Fitting a nanobody to a BrnT family toxin

How does a protein cover greasy side chains when charged ones lie all around them? That is the problem posed by this site on a bacterial BrnT family toxin. Burying hydrocarbon is favorable, but a charge stripped of water needs a partner in return.

The target sequence is: MRIEEFIWLPGIIEKILSKHHVTPEAAEQIFYNRPHYRLLEKGRIHGEDMYTASGQTDAGRYLIIFFIIKPSNKALIISARDMDRSERKYYGRKT

The starting binder, a nanobody, is: DVQLQASGGGSVQAGGSLRLSCVASQNISDKYLKGWYRQVPGSQRERVALIHEFFALYAGSVEGRFTISRDNAKNSIYLQMNNLKPEDSAVYYCRAFYIRDYWGQGTQVTVSS

The two are predicted to dock like this:
């Protein structure tokens, strides 16, 4: 899967930044740094499948991104945060 | 393993309200992606509402009428359903995801005209 554009809903950037200190740039780096994708749900209508993308930023920070795939390989970001210890263990087994 | 128990379904006339509850057998913190889904026999299960921390996303057909919430101290996920319509009739399932995916057994909602 190749993500080409990102959709940021109003207020999501502010919440992710204030709660998790994750900038849009850091979250977007995950998608360029060979992330591990998990399909969480197939949508009823195309452009509604939900995934996580787990990976590291350029600086090595471990993030997990929740998103919905949209037409033309756009990602609608719904959440982004640091992985905790258990999530990092799971991620390490996949990489 | 987390076990989810959904409740609060029932029969109501159109325009009425119901509040669905989902209780987890263990603590489900804000790290969990939480949601409500519904299914009518013969159709695929569809997403109704999601919550992760303070972000909530709704299906267009329920936006403005339904509200998802959670109470982490009670290990609970809620769906407040207002202005119910006959097309809202379905089995409603709660979901929690953290590393593994957990689903409740479902609770029936029936809305009569």
């Amino acid at each position: 899967m190749r993500i080409e554009e990102f959709i940021w809903l109003p207020g999501i950037i502010e919440k992710i930044l204030s709660k998790h200190h994750v900038t849009p740039e850091a979250a977007e780096q995950i998608f360029y740094n060979r992330p591990h994708y998990r399909l969480l749900e197939k949508g009823r209508i195309h452009g509604e499948d939900m995934y996580t993308a787990s990976g590291q930023t350029d600086a090595g920070r471990y993030l997990i991104i929740f998103f919905i795939i949209k037409p033309s390989n756009k990602a609608l970001i719904i959440s982004a945060r640091d992985m905790d210890r258990s999530e990092r263990k799971y991620y390490g087994r996949k990489t | 393993d987390v076990q989810l128990q959904a409740s609060g379904g029932g029969s109501v006339q159109a325009g009425g309200s119901l509040r669905l509850s989902c209780v987890a057998s263990q603590n489900i913190s804000d790290k969990y992606l939480k949601g409500w889904y519904r299914q009518v026999p013969g159709s695929q299960r569809e997403r109704v509402a999601l919550i992760h921390e303070f972000f909530a996303l709704y299906a267009g057909s329920v936006e403005g009428r339904f509200t998802i919430s959670r109470d982490n101290a009670k290990n609970s996920i809620y769906l407040q359903m207002n202005n119910l319509k006959p097309e809202d009739s379905a089995v409603y399932y709660c979901r929690a995801f953290y590393i593994r995916d957990y689903w409740g057994q479902g609770t029936q909602v029936t809305v009569s005209s």

None of these binders has been made or assayed, so every structure and outcome is a prediction. Numbering runs sequentially along each chain, without an antibody scheme. Substitutions are always in the binder, and each variant is compared with the template, the best design so far.

What happens with histidine in place of Lys31, glutamine in place of Leu50 and histidine in place of Phe55? On the target, Lys31 forms a salt bridge with Asp84, Leu50 touches Met50, and Phe55 lies against Leu9, Ile12 and Ile78. Predicted binding is greatly reduced, and no reliable pose emerges. Losing charge and hydrophobic cover together may be too costly, but the blame cannot be divided.

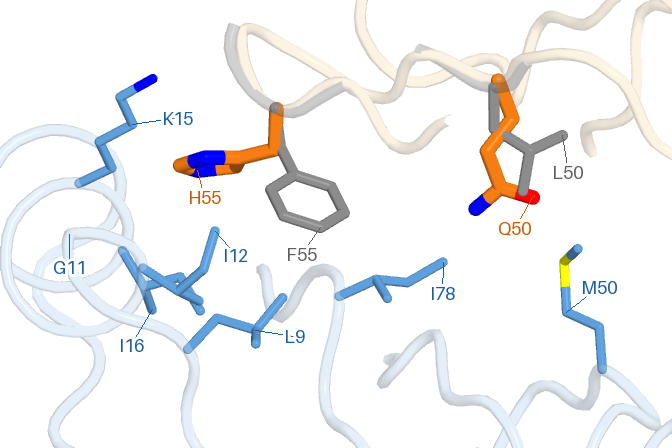
Histidine in place of Phe55 and glutamine in place of Leu50, overlaid on the earlier pose near target Ile12, Met50 and Ile78, with old side chains gray, new ones orange and target residues blue. Throughout, dashed lines are the polar contacts of just the one model drawn; a bond that most other predictions lack is treated as absent in the text.

What about aspartate in place of Glu53, which hydrogen-bonds to the target's His20? Predicted binding is essentially unchanged, so the template stays. The shorter acid keeps that bond and pairs with the target's Lys19, but the binder's Phe54 loses its hold on that lysine, so gains and losses may cancel.

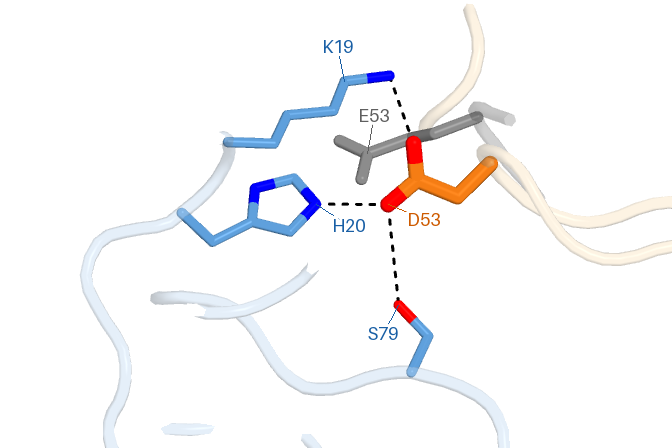
Aspartate in place of Glu53, beside target Lys19, His20 and Ser79.

How does the binder fare with valine in place of Leu57, arginine in place of Tyr98 and leucine in place of Ile99? Leu57 grazes the target's Ile68, Tyr98 meets its Asp84 and Glu87, and Ile99 its Ser86, Glu87 and Tyr90. Predicted affinity decreases, with the pose uncertain. Arginine might seem suited to those acids, but any benefit fails to show in this combination.

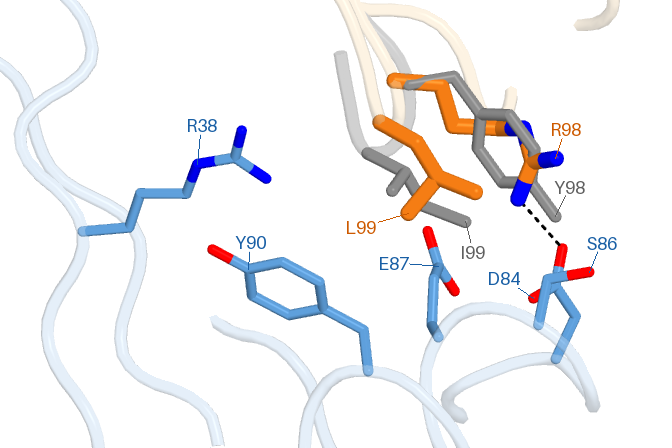
Leucine in place of Ile99 and arginine in place of Tyr98, near target Asp84, Glu87 and Tyr90.

And arginine in place of Leu50, aspartate in place of Tyr98 and isoleucine in place of Asp101? The old residues respectively touch the target's Met50, meet its Asp84 and Glu87, and skim its Leu40. This variant is predicted to bind far more weakly, without a settled pose. An acid among acids and a charge against methionine are both plausible culprits.

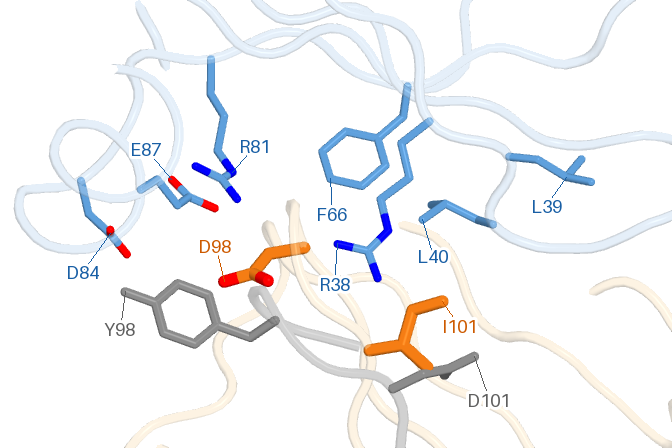
Aspartate in place of Tyr98 and isoleucine in place of Asp101, near target Leu40, Asp84 and Glu87.

What follows from threonine in place of His52, tyrosine in place of Phe54 and leucine in place of Phe97? On the target, His52 contacts Phe66 and Ser79, Phe54 contacts Lys15 and Lys19, and Phe97 contacts Arg38, Leu40 and Phe66. Predicted affinity decreases sharply, and the pose is doubtful. Removing the rings at 52 and 97 may leave the target's Phe66 poorly covered.

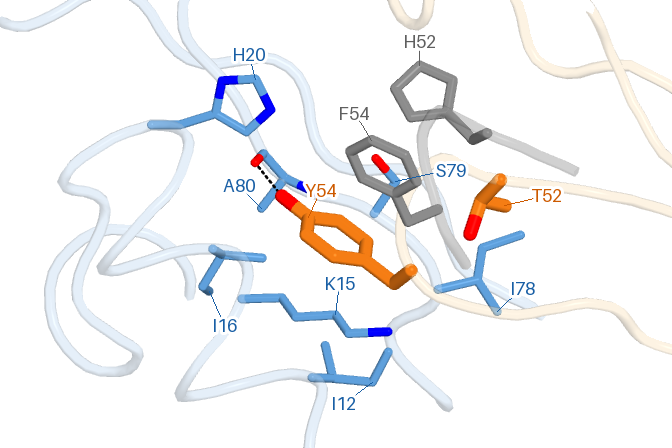
Tyrosine in place of Phe54 and threonine in place of His52, near target Lys15, His20 and Ser79.

What does isoleucine in place of Arg95 do? The arginine pairs with the target's Glu41 and hydrogen-bonds to the backbone of its Leu40. Predicted binding is much reduced, with no dependable pose. Isoleucine can supply neither interaction, which suggests that this position needs a positive partner for the glutamate.

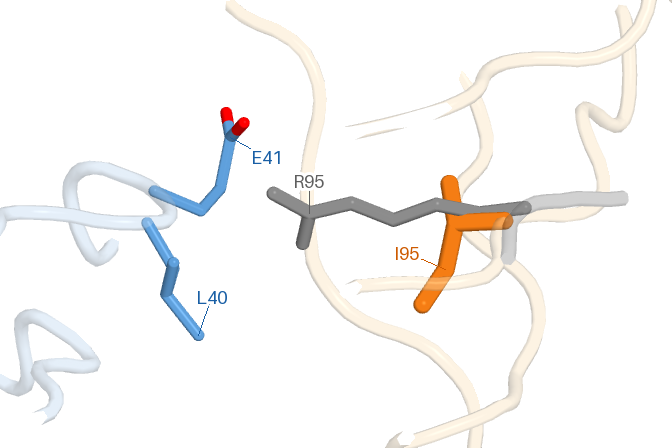
Isoleucine in place of Arg95, beside target Leu40 and Glu41.

What of glycine in place of Phe55, whose ring covers the target's Leu9, Ile12 and Ile78? Predicted affinity decreases steeply, and the binder cannot be placed with confidence. Glycine probably leaves that hydrophobic patch bare, and may also loosen the binder's CDR2 loop.

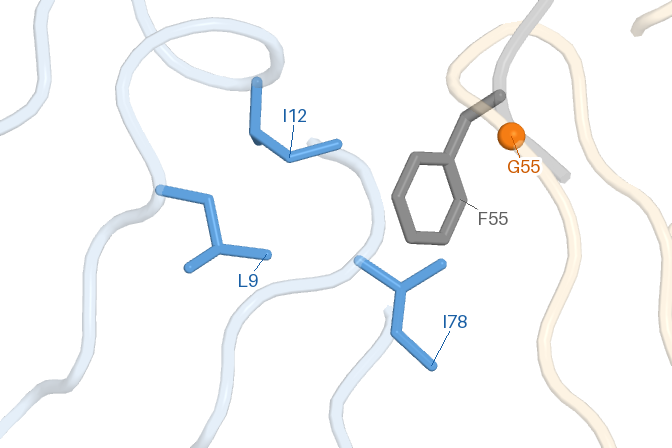
Glycine in place of Phe55, facing target Leu9, Ile12 and Ile78.

Suppose we put threonine in place of Leu50, histidine in place of Arg95 and tryptophan in place of Tyr98, at the contacts with the target's Met50, Glu41 and Asp84 respectively? The variant is predicted to bind much more weakly, its pose unresolved. Histidine, short and mostly neutral, probably cannot maintain the salt bridge, though the other substitutions may contribute.

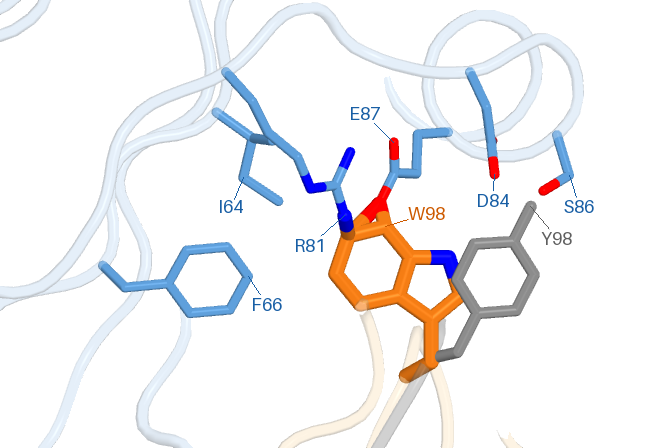
Tryptophan in place of Tyr98, near target Phe66, Asp84 and Glu87.

How about serine in place of Leu57, which only brushes the target's Ile68? Predicted binding is reduced, and the pose is unreliable. So faint a contact does not explain the loss; perhaps the leucine supports the binder's own structure.

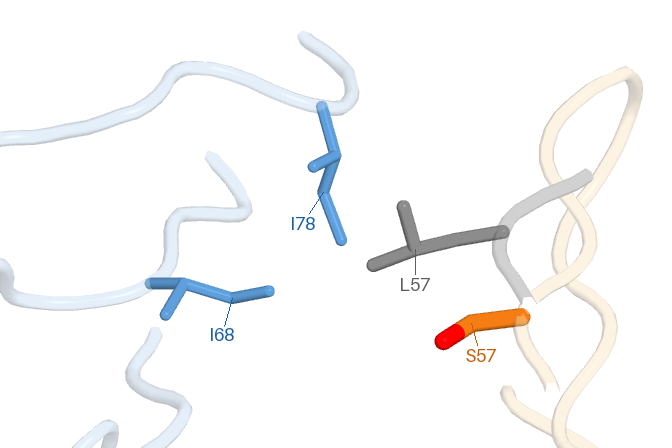
Serine in place of Leu57, near target Ile68 and Ile78.

Now what about aspartate in place of Lys31, methionine in place of Arg95 and glutamine in place of Phe97? Lys31 and Arg95 pair with the target's Asp84 and Glu41, while Phe97 rests on its Arg38, Leu40 and Phe66. Predicted affinity decreases greatly, and no pose is convincing. Giving up the salt bridges could account for this, as could losing the ring.

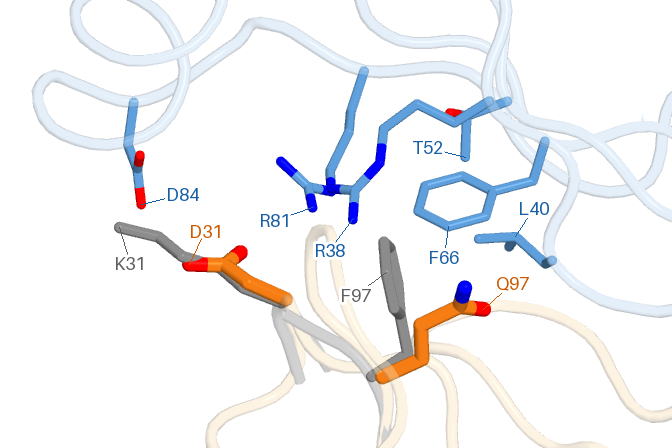
Aspartate in place of Lys31 and glutamine in place of Phe97, overlaid on the earlier pose near target Leu40, Phe66 and Asp84.

What happens with lysine in place of Arg95, the partner of the target's Glu41 and Leu40? Predicted binding is about the same, and the starting design remains the template. Lysine keeps the salt bridge to Glu41 but loses the Leu40 contacts, and the binder's Arg47 gives up its own bridge. Set beside isoleucine, this suggests that charge is what matters most at 95.

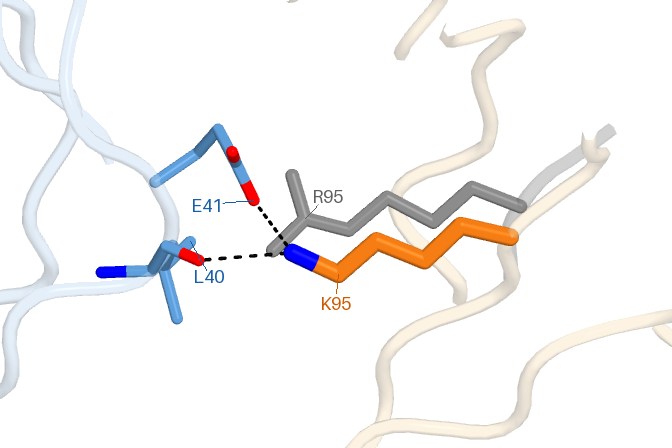
Lysine in place of Arg95, beside target Leu40 and Glu41.

Where do histidine in place of Glu53, tryptophan in place of Phe55 and threonine in place of Tyr98 lead? On the target, the old residues meet His20, the patch around Ile12, and Asp84 with Glu87, respectively. Predicted binding is severely reduced, leaving the pose in doubt. Tryptophan may be too bulky or threonine too small, but neither is tested alone.

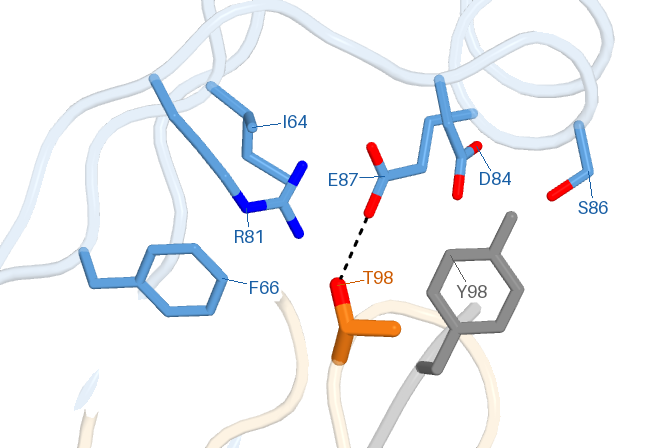
Threonine in place of Tyr98, near target Phe66, Asp84 and Glu87.

What does phenylalanine in place of Tyr98 do, given that the tyrosine hydrogen-bonds to the target's Asp84 and leans on Glu87? Predicted binding is greatly improved, and this variant becomes the template. The ring now lies against the target's Ile64 and Phe66, while its backbone hydrogen-bonds to Arg38. The binder's His52 also shifts onto the target's Ile78, and Glu53 bonds to Ser79. The gain probably reflects a better, more hydrophobic seat for the ring.

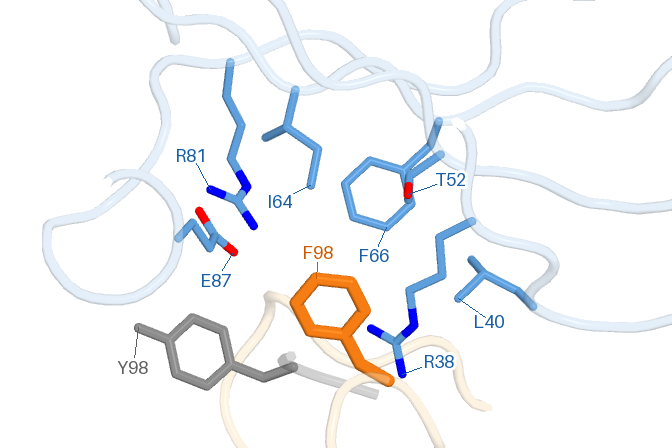
Phenylalanine in place of Tyr98, near target Arg38, Ile64 and Phe66.

What comes of methionine in place of His52, asparagine in place of Glu53 and tyrosine in place of Phe54? On the target, His52 now contacts Phe66 and Ile78, Glu53 bonds to His20 and Ser79, and Phe54 lies along Lys15 and Lys19. Predicted affinity decreases. Methionine keeps the target's Phe66 and tyrosine keeps both lysines, but asparagine hardly reaches His20. The lost hydrogen bonds are a likely cause, though not an isolated one.

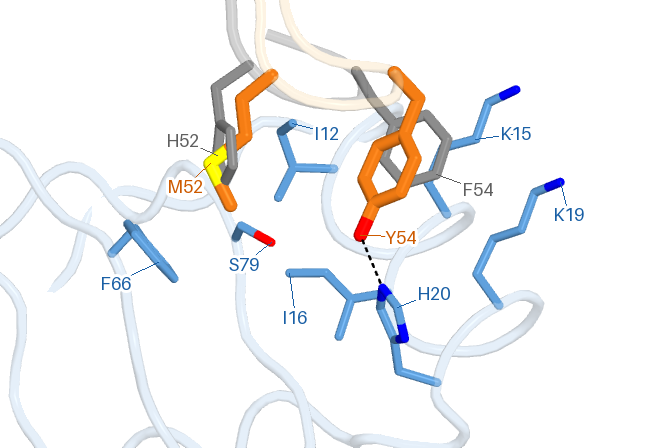
Tyrosine in place of Phe54 and methionine in place of His52, near target Lys15, Lys19 and Phe66.

How does leucine in place of Phe54 fare, where the ring rests on the target's Lys15 and Lys19? The variant is predicted to bind far more weakly. Leucine meets the target's Ile16 and Lys19 but leaves Lys15; meanwhile the binder's His52 loses Ile78 and Glu53 loses Ser79. A flat ring along the lysine chains may help position the whole loop.

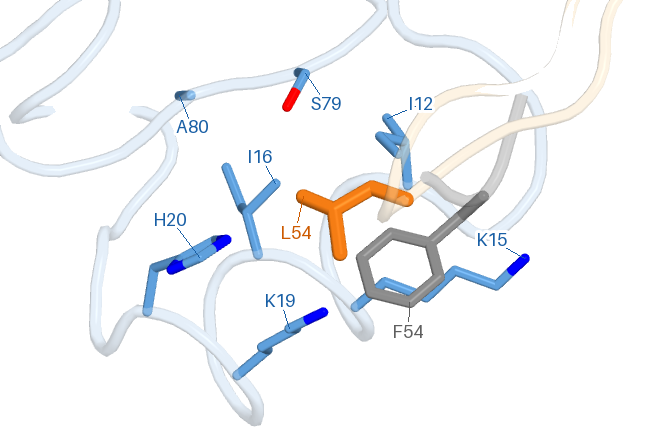
Leucine in place of Phe54, near target Lys15, Ile16 and Lys19.

What about aspartate in place of Glu53, threonine in place of Ile99 and aspartate in place of Arg100? Glu53 bonds to the target's His20 and Ser79, Ile99 now just skims Arg38, and Arg100 has no lasting contact. Predicted affinity increases, and all three substitutions enter the template. Asp53 keeps those bonds and adds a salt bridge to the target's Lys19, while Thr99 and Asp100 stay peripheral. The bridge may help, but Asp53 alone made no difference in the earlier template, so the credit is uncertain.

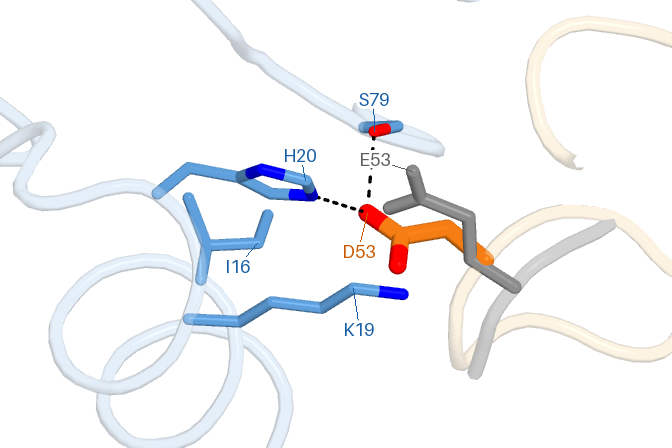
Aspartate in place of Glu53, beside target Lys19, His20 and Ser79.

And proline in place of Leu33, isoleucine in place of Ala56 and tyrosine in place of Phe98? Leu33 touches the target's Leu40, Met50 and Phe66, Ala56 has no regular partner, and Phe98 meets Leu40, Ile64, Phe66 and Glu87. This variant is predicted to bind more tightly and becomes the template. Pro33 keeps the target's Met50 and Phe66, and Ile56 makes no stable contact. Tyr98 loses Ile64 but stays on Leu40 and Phe66 and hydrogen-bonds to Glu87. The ring's seat thus seems to matter more than its hydroxyl, though no substitution can claim this gain alone.

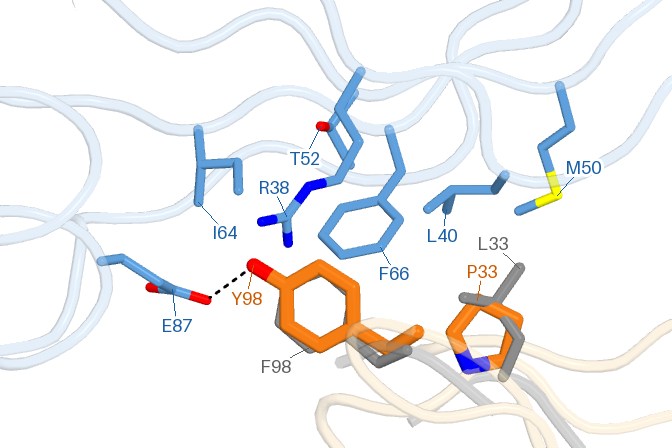
Tyrosine in place of Phe98 and proline in place of Leu33, near target Met50, Phe66 and Glu87.

That variant is the best overall, with a confidently modelled interface and predicted binding greatly improved over the start. It carries Pro33, Asp53, Ile56, Thr99 and Asp100, with tyrosine back at 98.

Its sequence is: DVQLQASGGGSVQAGGSLRLSCVASQNISDKYPKGWYRQVPGSQRERVALIHDFFILYAGSVEGRFTISRDNAKNSIYLQMNNLKPEDSAVYYCRAFYTDDYWGQGTQVTVSS

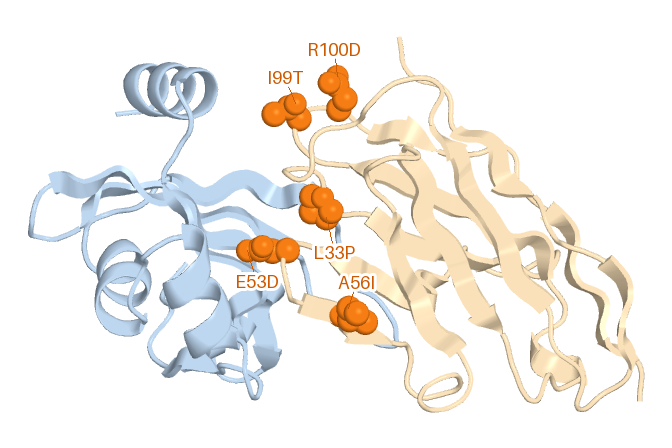
The final complex, with the target pale blue, the binder pale orange and side chains that differ from the start as orange spheres.

So what does this target want? The predictions favor an aromatic ring at binder position 98 seated on the target's Leu40 and Phe66, phenylalanine at 55 over its Leu9 and Ile78, and phenylalanine at 54 along its Lys15 and Lys19. They favor a positive side chain at 95 for the target's Glu41, and an acid at 53 for its His20 and Ser79. The binder's Lys31, Pro33, Tyr37, Arg47, Leu50, His52 and Phe97 complete the interface, although their individual worth is untested.

They argue against removing the charge at 95, shrinking the rings at 54 and 55, or putting serine at 57. Charged residues at 50 and 98 also look unpromising, though they appear only alongside other substitutions.